A tyrosine on a helix of the target, its broad ring available to an approaching loop, is the landmark of this binding site. The target is a RelE/ParE family toxin of a type II toxin-antitoxin system from Roseateles, and the binder is a nanobody of 112 residues. Every structure and every effect on binding described here is calculated, and none has been measured.

Target sequence: MAAPVYVVEGFRRWMRKQPLRELDLCRAVAEMTRGLVDADLGSGLVKKRIGRSGAGKRSGYRVLVARRNEGPWFFVEGYAKNQQGNVEGAELRAFQRYGLALMTMSSPELLAAVGQGKLKEVNCDEETEVSAGQANPARGAAVA

Starting nanobody: EVQLVESGGGLVQAGGSLRLSCVASGITIRFNDLAWYRQPPGNERDWVATITPVLNTYADSVKGRFTVSRDNAKNTLYLQMNSLEPEDTATYYCWDKYTGIWGQGTLVTVSS

Here is the predicted structure of the unmutated complex.
Amino acid sequence: MAAPVYVVEGFRRWMRKQPLRELDLCRAVAEMTRGLVDADLGSGLVKKRIGRSGAGKRSGYRVLVARRNEGPWFFVEGYAKNQQGNVEGAELRAFQRYGLALMTMSSPELLAAVGQGKLKEVNCDEETEVSAGQANPARGAAVA
Amino acid sequence: EVQLVESGGGLVQAGGSLRLSCVASGITIRFNDLAWYRQPPGNERDWVATITPVLNTYADSVKGRFTVSRDNAKNTLYLQMNSLEPEDTATYYCWDKYTGIWGQGTLVTVSS
């Protein structure tokens, strides 16, 4: 059973300004499950390159992701390719505390956080084209 | 120096609304757990609401009437109070869990 994947509110707002799709996050989760991360920042926080790619593996974005072993994945912060992506010192400690708060939430708290719009669950089911509207914008966009 | 400064208190009639502000300086509130408390006249300080980066919680007595929020760009915590009742009369304080610091308080008086 795959662990749930969440994006925090701020990450979701940032992501809407990028050409990234939820499927790109799902690919990153699959890679991280296999141990493919770009940096381990401690306390369950990792840095991972992601990108929207079919043929090329060009990663233009870096993300901070929080996770404990068996728990959900939390996408916390994103950086575009022309931004500083290094997190150190007090900023790193702040992200570690934030990640800990996310990773220690109970199931009722996670449900409440989703209901409040603080988190959104990402559907990583490969058989589901859940973003059909996102996948169809060019073909259907003239009408919608 | 870390400071929390509340404002927005005043006299309001029952059924009215008021928005309290708590401006933080010396800390960045984005990742902090912050709370509103209130102290009715002659009583102890009571918890009202907590905001964390991922979850808001409320005392039963204020659920549905009060909303806590924050504006990270202004480094400010808010308490929107609707459908006010005379029992909401109190001095309202903001509190930062990380530093343990309290604001000076702002008085809210709800008249019948």

Numbering runs sequentially along each chain and follows no antibody scheme. The landmark tyrosine is target Y98, and the nanobody happens to have its own Y98, in CDR3. The nanobody approaches mainly through CDR1 (R30, F31) and CDR2 (positions 51 to 56). Each step makes replacements in the template, meaning the best design so far, and is compared with it.

The first step combines V54F and L55G in CDR2. V54 rests against target Y98, L102 and M105, and L55 against target E109, A112 and A113. Predicted affinity decreases sharply. The variant cannot be placed reliably on the target, so its contacts are unknown. Crowding by the ring or loss of the leucine side chain could be responsible.

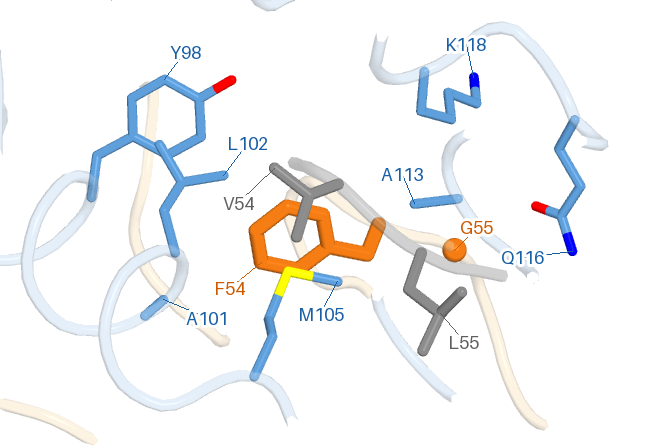
V54F and L55G near target Y98, L102, M105 and A113, with old side chains in gray, new ones in orange and target residues in blue. Each close-up shows one of several predicted models, with close polar atoms joined by dashes; the text follows the consensus of the predictions, so the two can differ.

Next, V54A alone shortens the valine that lies against target Y98, L102 and M105. The variant scores below the template. Alanine retains only the contact with M105, which suggests that a single methyl group is too small to cover this hydrophobic patch.

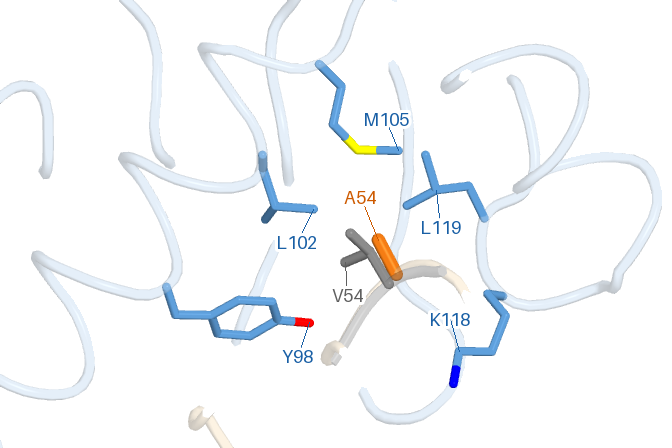
V54A beside target Y98, L102 and M105.

The third step makes F31H, V54K and Y98S in the nanobody. F31 sits against target A94, F95 and Y98, V54 occupies its hydrophobic patch, and the CDR3 tyrosine leans on target R97. Together the replacements are predicted to impair binding severely. No dependable complex emerges. Putting polar or charged groups on two greasy surfaces is a plausible cause, though the individual effects cannot be separated.

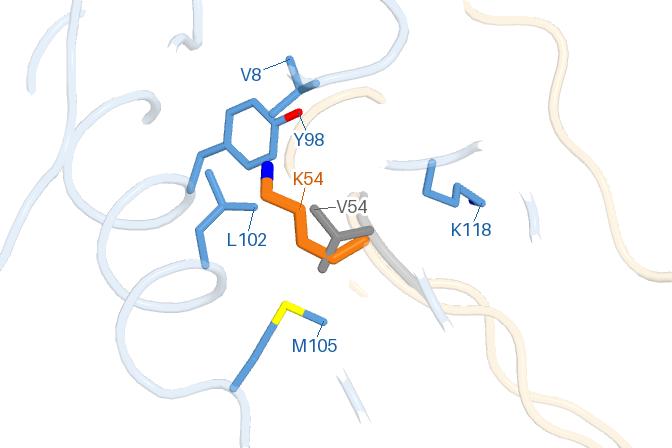
V54K, with the variant laid onto the earlier design's pose, near target Y98, L102 and M105.

R30I replaces the CDR1 arginine that forms a salt bridge with target E77, a strand residue. Predicted affinity is much lower, and the nanobody's position becomes uncertain. Isoleucine has neither the charge nor the reach to pair with a glutamate, so the salt bridge probably helps anchor CDR1.

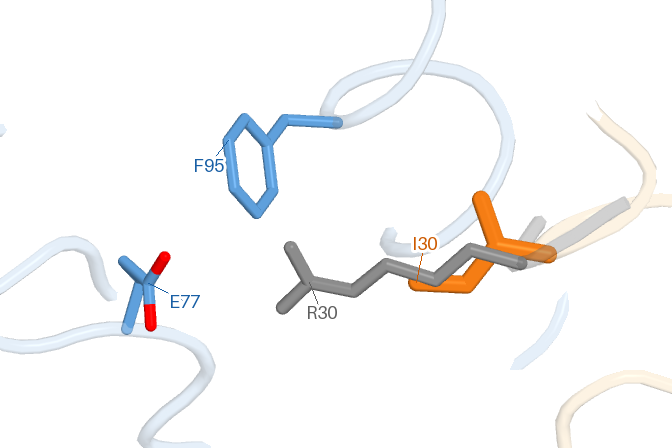
R30I with target E77 and F95.

Step five joins R30I to I51M and Y98L. Besides the arginine paired with target E77, this alters I51, which only grazes target K118, and the CDR3 tyrosine against target R97. The design scores far below the template, again without a trustworthy placement. R30I did as much alone, so little can be learned about its companions.

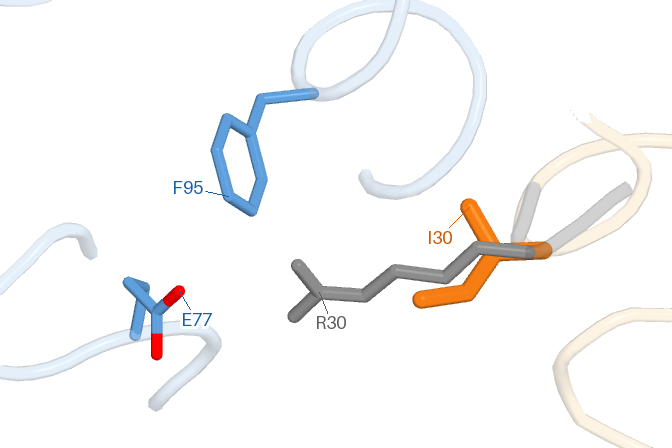
R30I, from the combined variant, near target E77 and F95.

V54W puts the largest side chain in place of the valine touching target Y98, L102 and M105. The modelled interface deteriorates. Tryptophan keeps those partners and also reaches target V8, A101 and L119, so the contacts alone do not explain the result. With alanine also scoring lower, the position may need a close fit more than extra surface.

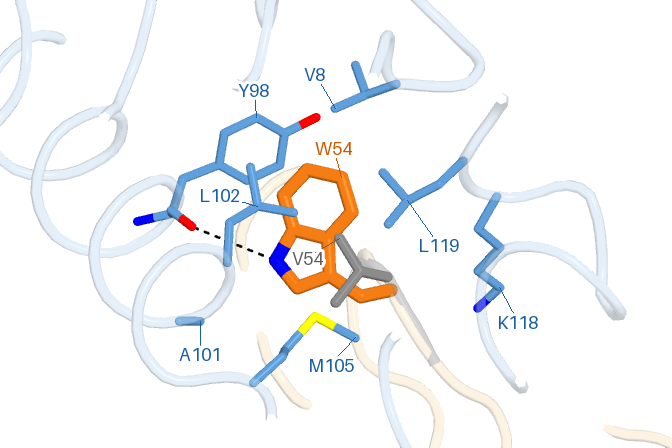
V54W among target V8, Y98, A101, L102, M105 and L119.

L55V trims the leucine lying along target E109, A112 and A113. Predicted affinity decreases, and the binding geometry is left in doubt. Valine is still hydrophobic, but it is shorter and branches next to the backbone, so it may not reach the helix as leucine does.

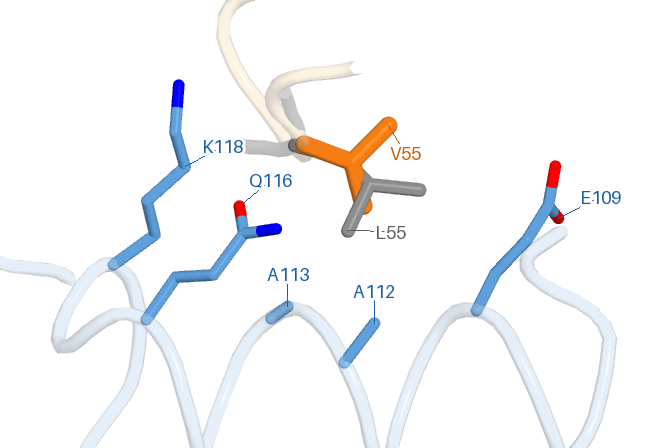
L55V near target E109, A112 and A113.

In step eight, F31N exchanges the ring against target A94, F95 and Y98 for a small amide. This is predicted to impair binding greatly. No reliable arrangement of the two proteins is found. Asparagine would likely give up hydrogen bonds to water while gaining little from this largely nonpolar surface.

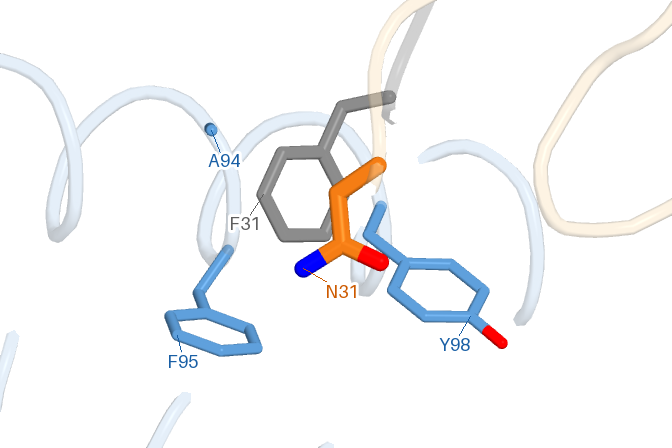
F31N facing target A94, F95 and Y98.

F31L offers the same target residues, A94, F95 and Y98, an aliphatic side chain in place of the ring. Predicted affinity increases, and this design becomes the template. Leucine keeps the same partners, and nearby nanobody N32 gains a hydrogen bond to target R97. The position appears to need hydrophobic bulk, which does not have to be aromatic.

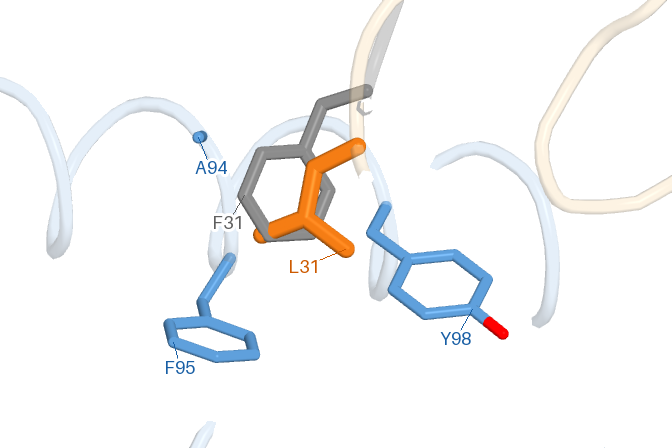
F31L facing target A94, F95 and Y98.

Step ten brings R30H, T52W and L55W. R30 pairs with target E77, T52 makes a backbone hydrogen bond with target K118, and L55 lies along target E109, A112 and A113. The variant scores well below the template and has no credible docked position. Histidine is probably a poor stand-in for arginine, and two tryptophans may crowd CDR2, but no single cause is established.

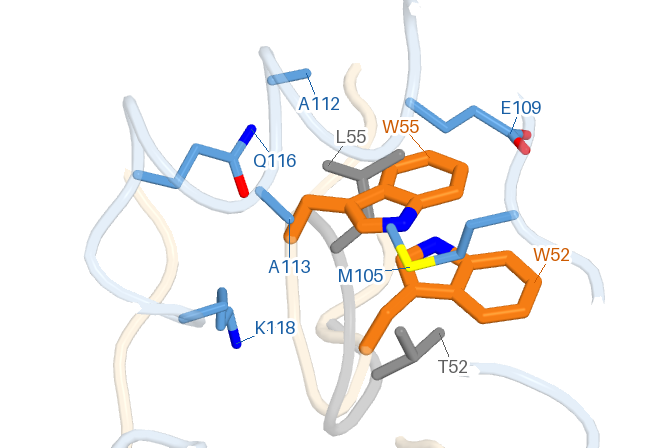
L55W and T52W, with the variant laid onto the earlier design's pose, near target E109, A112, A113 and K118.

I51D, N56D and Y98E then introduce three acidic side chains into the nanobody. I51 brushes target K118, N56 hydrogen-bonds to that lysine and makes a backbone hydrogen bond with target Q116, and the CDR3 tyrosine rests on target R97. The modelled interface improves greatly, and all three replacements pass into the template. D51 and D56 each form a salt bridge with K118, the backbone bond to Q116 survives, and E98 adds a salt bridge to its contact with R97. Elsewhere, nanobody L55 gains target M105, while N32 loses its bond to R97. Matching acids to the target's basic residues is the likely benefit, although each one's share is unknown.

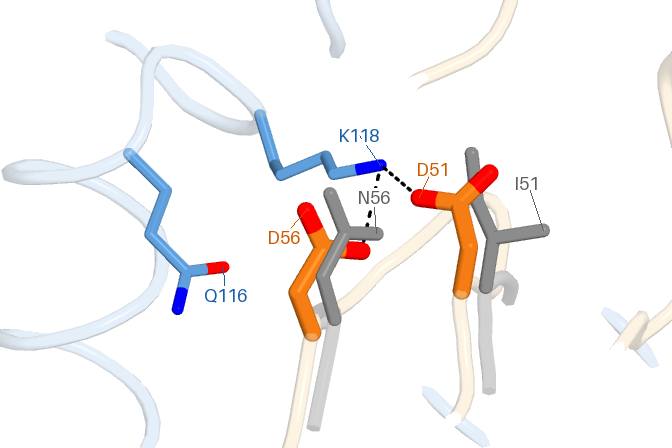
N56D and I51D beside target Q116 and K118.

Step twelve makes V54M, L55K and E98Y. In this template V54 touches target Y98, A101 and L102, L55 touches target M105, E109, A112 and A113, and E98 pairs with target R97. Predicted affinity is far lower. M54 keeps the valine's partners and adds M105, but K55 leaves the helix and only skims target Q116 and K118. The restored tyrosine meets R97 without a salt bridge. The lost leucine contacts and lost charge pair may both contribute.

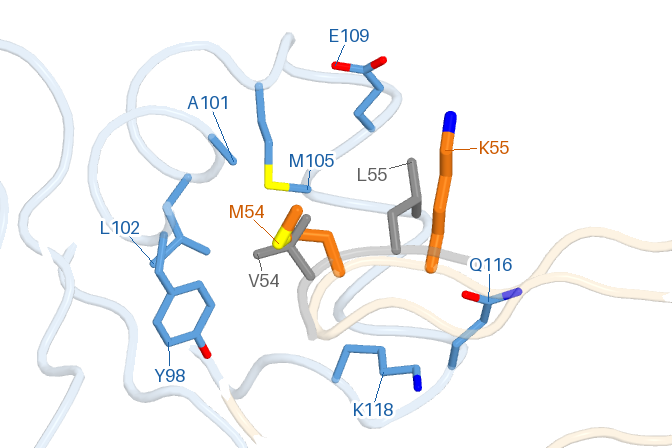
V54M and L55K near target Y98, L102, M105, E109 and K118.

L55P alone replaces the leucine nestled against target M105, E109, A112 and A113. A large decrease in predicted affinity follows, with no well-defined complex. Proline offers less reach and restricts the backbone, so it may both uncover the helix and distort CDR2.

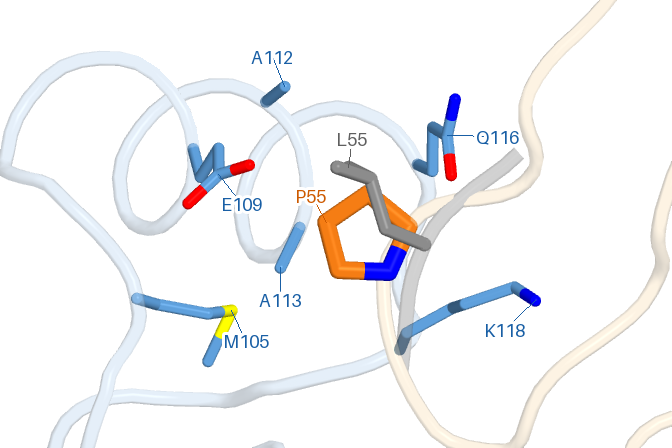
L55P near target M105, E109, A112 and A113.

L55Y tries a larger, aromatic residue where leucine meets target M105, E109, A112 and A113. The modelled interface deteriorates badly. Tyrosine loses those contacts and makes only glancing ones with target Q116 and K118. Since shorter residues also score lower here, the site seems to select for leucine's shape.

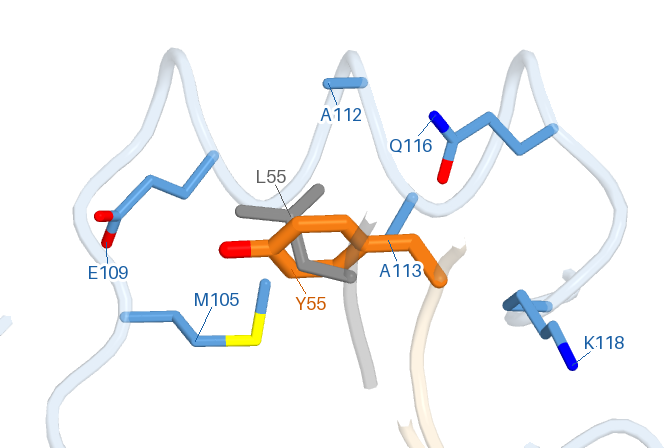
L55Y with target M105, E109, A112, A113, Q116 and K118.

Step fifteen combines L31A, P53K and V54T, at positions that all touch target Y98. L31 also contacts target A94 and F95 and by now has a backbone hydrogen bond with target R97, while V54 also meets target A101 and L102. The set is predicted to impair binding heavily, and the nanobody cannot be positioned with any certainty. Each replacement shrinks a side chain or makes it more polar, plausibly eroding the hydrophobic cover around the tyrosine.

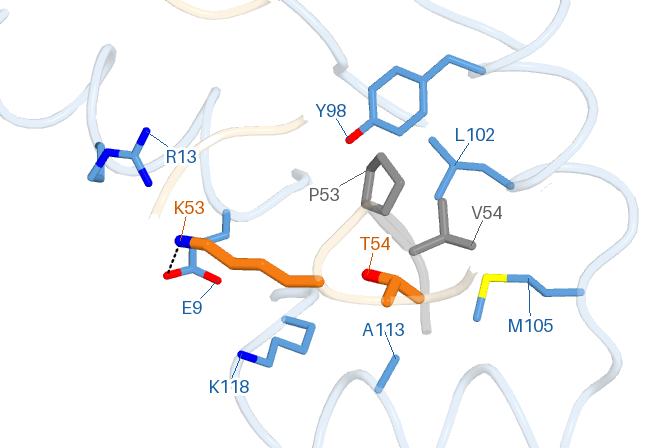
V54T and P53K near target Y98, L102 and M105.

P53L, L55N and D56H all fall within CDR2. P53 rests on target Y98, L55 lies against target M105, E109, A112 and A113, and D56 has a salt bridge with target K118 and a backbone bond with target Q116. This variant scores far below the template. L53 still touches Y98, and H56 keeps the backbone bond and leans on Q116, but the salt bridge is gone. N55 makes only faint contact with Q116 and K118. Its departure from the helix echoes L55Y and may account for much of the loss.

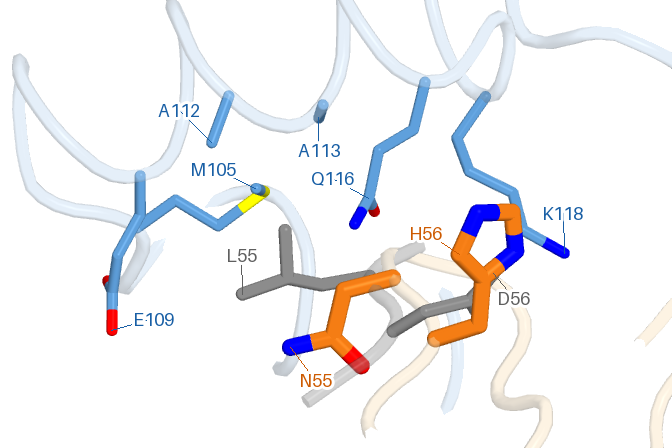
L55N and D56H near target M105, E109, A113, Q116 and K118.

Step seventeen pairs L31F with D56A. L31 contacts target A94, F95 and Y98 and has its backbone bond with target R97, while D56 bonds to target Q116 and K118. Predicted affinity is higher, and both replacements enter the template. F31 covers the same hydrophobic residues without the bond to R97, and A56 keeps only the backbone bond to Q116. Nanobody R30 gains contact with target F95, while E98 loses R97 altogether. These contacts do not readily explain the gain, and neither replacement can be credited alone. Because leucine earlier scored above phenylalanine, the preference at position 31 may depend on the rest of the design.

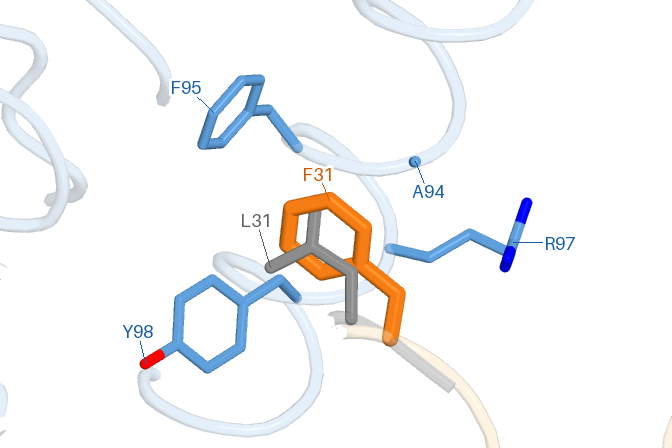
L31F with target A94, F95, R97 and Y98.

D51W and P53H replace the aspartate paired with target K118 and the proline against target Y98. Predicted affinity decreases steeply, and no convincing complex is obtained. Removing the remaining salt bridge to the lysine could be responsible, as could disturbing the loop's shape with two bulky rings.

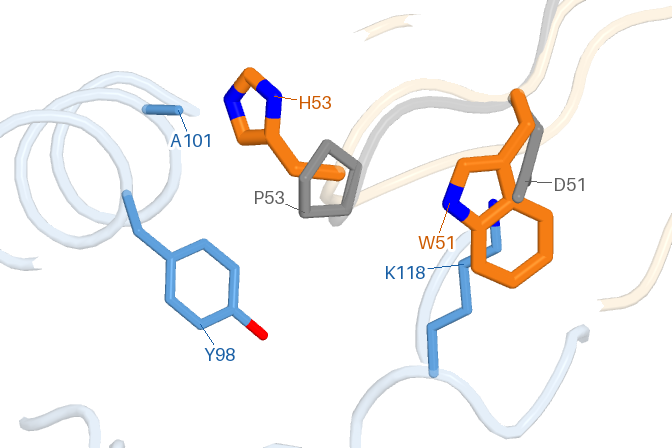
P53H and D51W near target Y98, A101 and K118.

The best design overall comes from step seventeen. It differs from the start by I51D, N56A and Y98E, its predicted affinity is much higher, and its interface is modelled with confidence.

Final nanobody: EVQLVESGGGLVQAGGSLRLSCVASGITIRFNDLAWYRQPPGNERDWVATDTPVLATYADSVKGRFTVSRDNAKNTLYLQMNSLEPEDTATYYCWDKETGIWGQGTLVTVSS

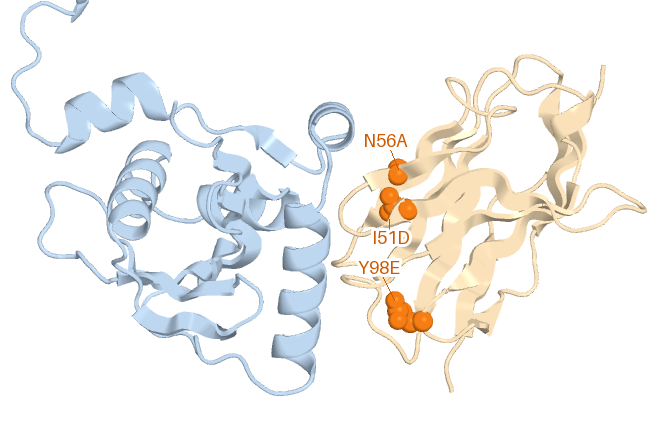
The whole final complex, with the target in pale blue, the nanobody in pale orange and side chains that differ from the start as orange spheres.

For this target, the predictions favor a well-fitted hydrophobic center flanked by complementary charges. Nanobody position 31 needs a substantial nonpolar residue, phenylalanine or leucine, against target A94, F95 and Y98. Valine suits position 54, against target Y98, A101, L102 and M105, and leucine suits position 55, against target M105, E109, A112 and A113. P53 completes the cover of the tyrosine, though it is never varied alone.

At the edges, the predictions favor R30 opposite target E77 and, on evidence from combined replacements only, D51 opposite target K118. Positions 52 and 56 supply backbone hydrogen bonds with target K118 and Q116, and alanine suffices at 56. E98 remains in the nanobody but ends without a target contact, and framework R70 sits near target K118 as an untested like-charge pairing. The changes to avoid are removing the charge at 30, placing a polar residue at 31, making 54 much smaller or larger, and exchanging the leucine at 55.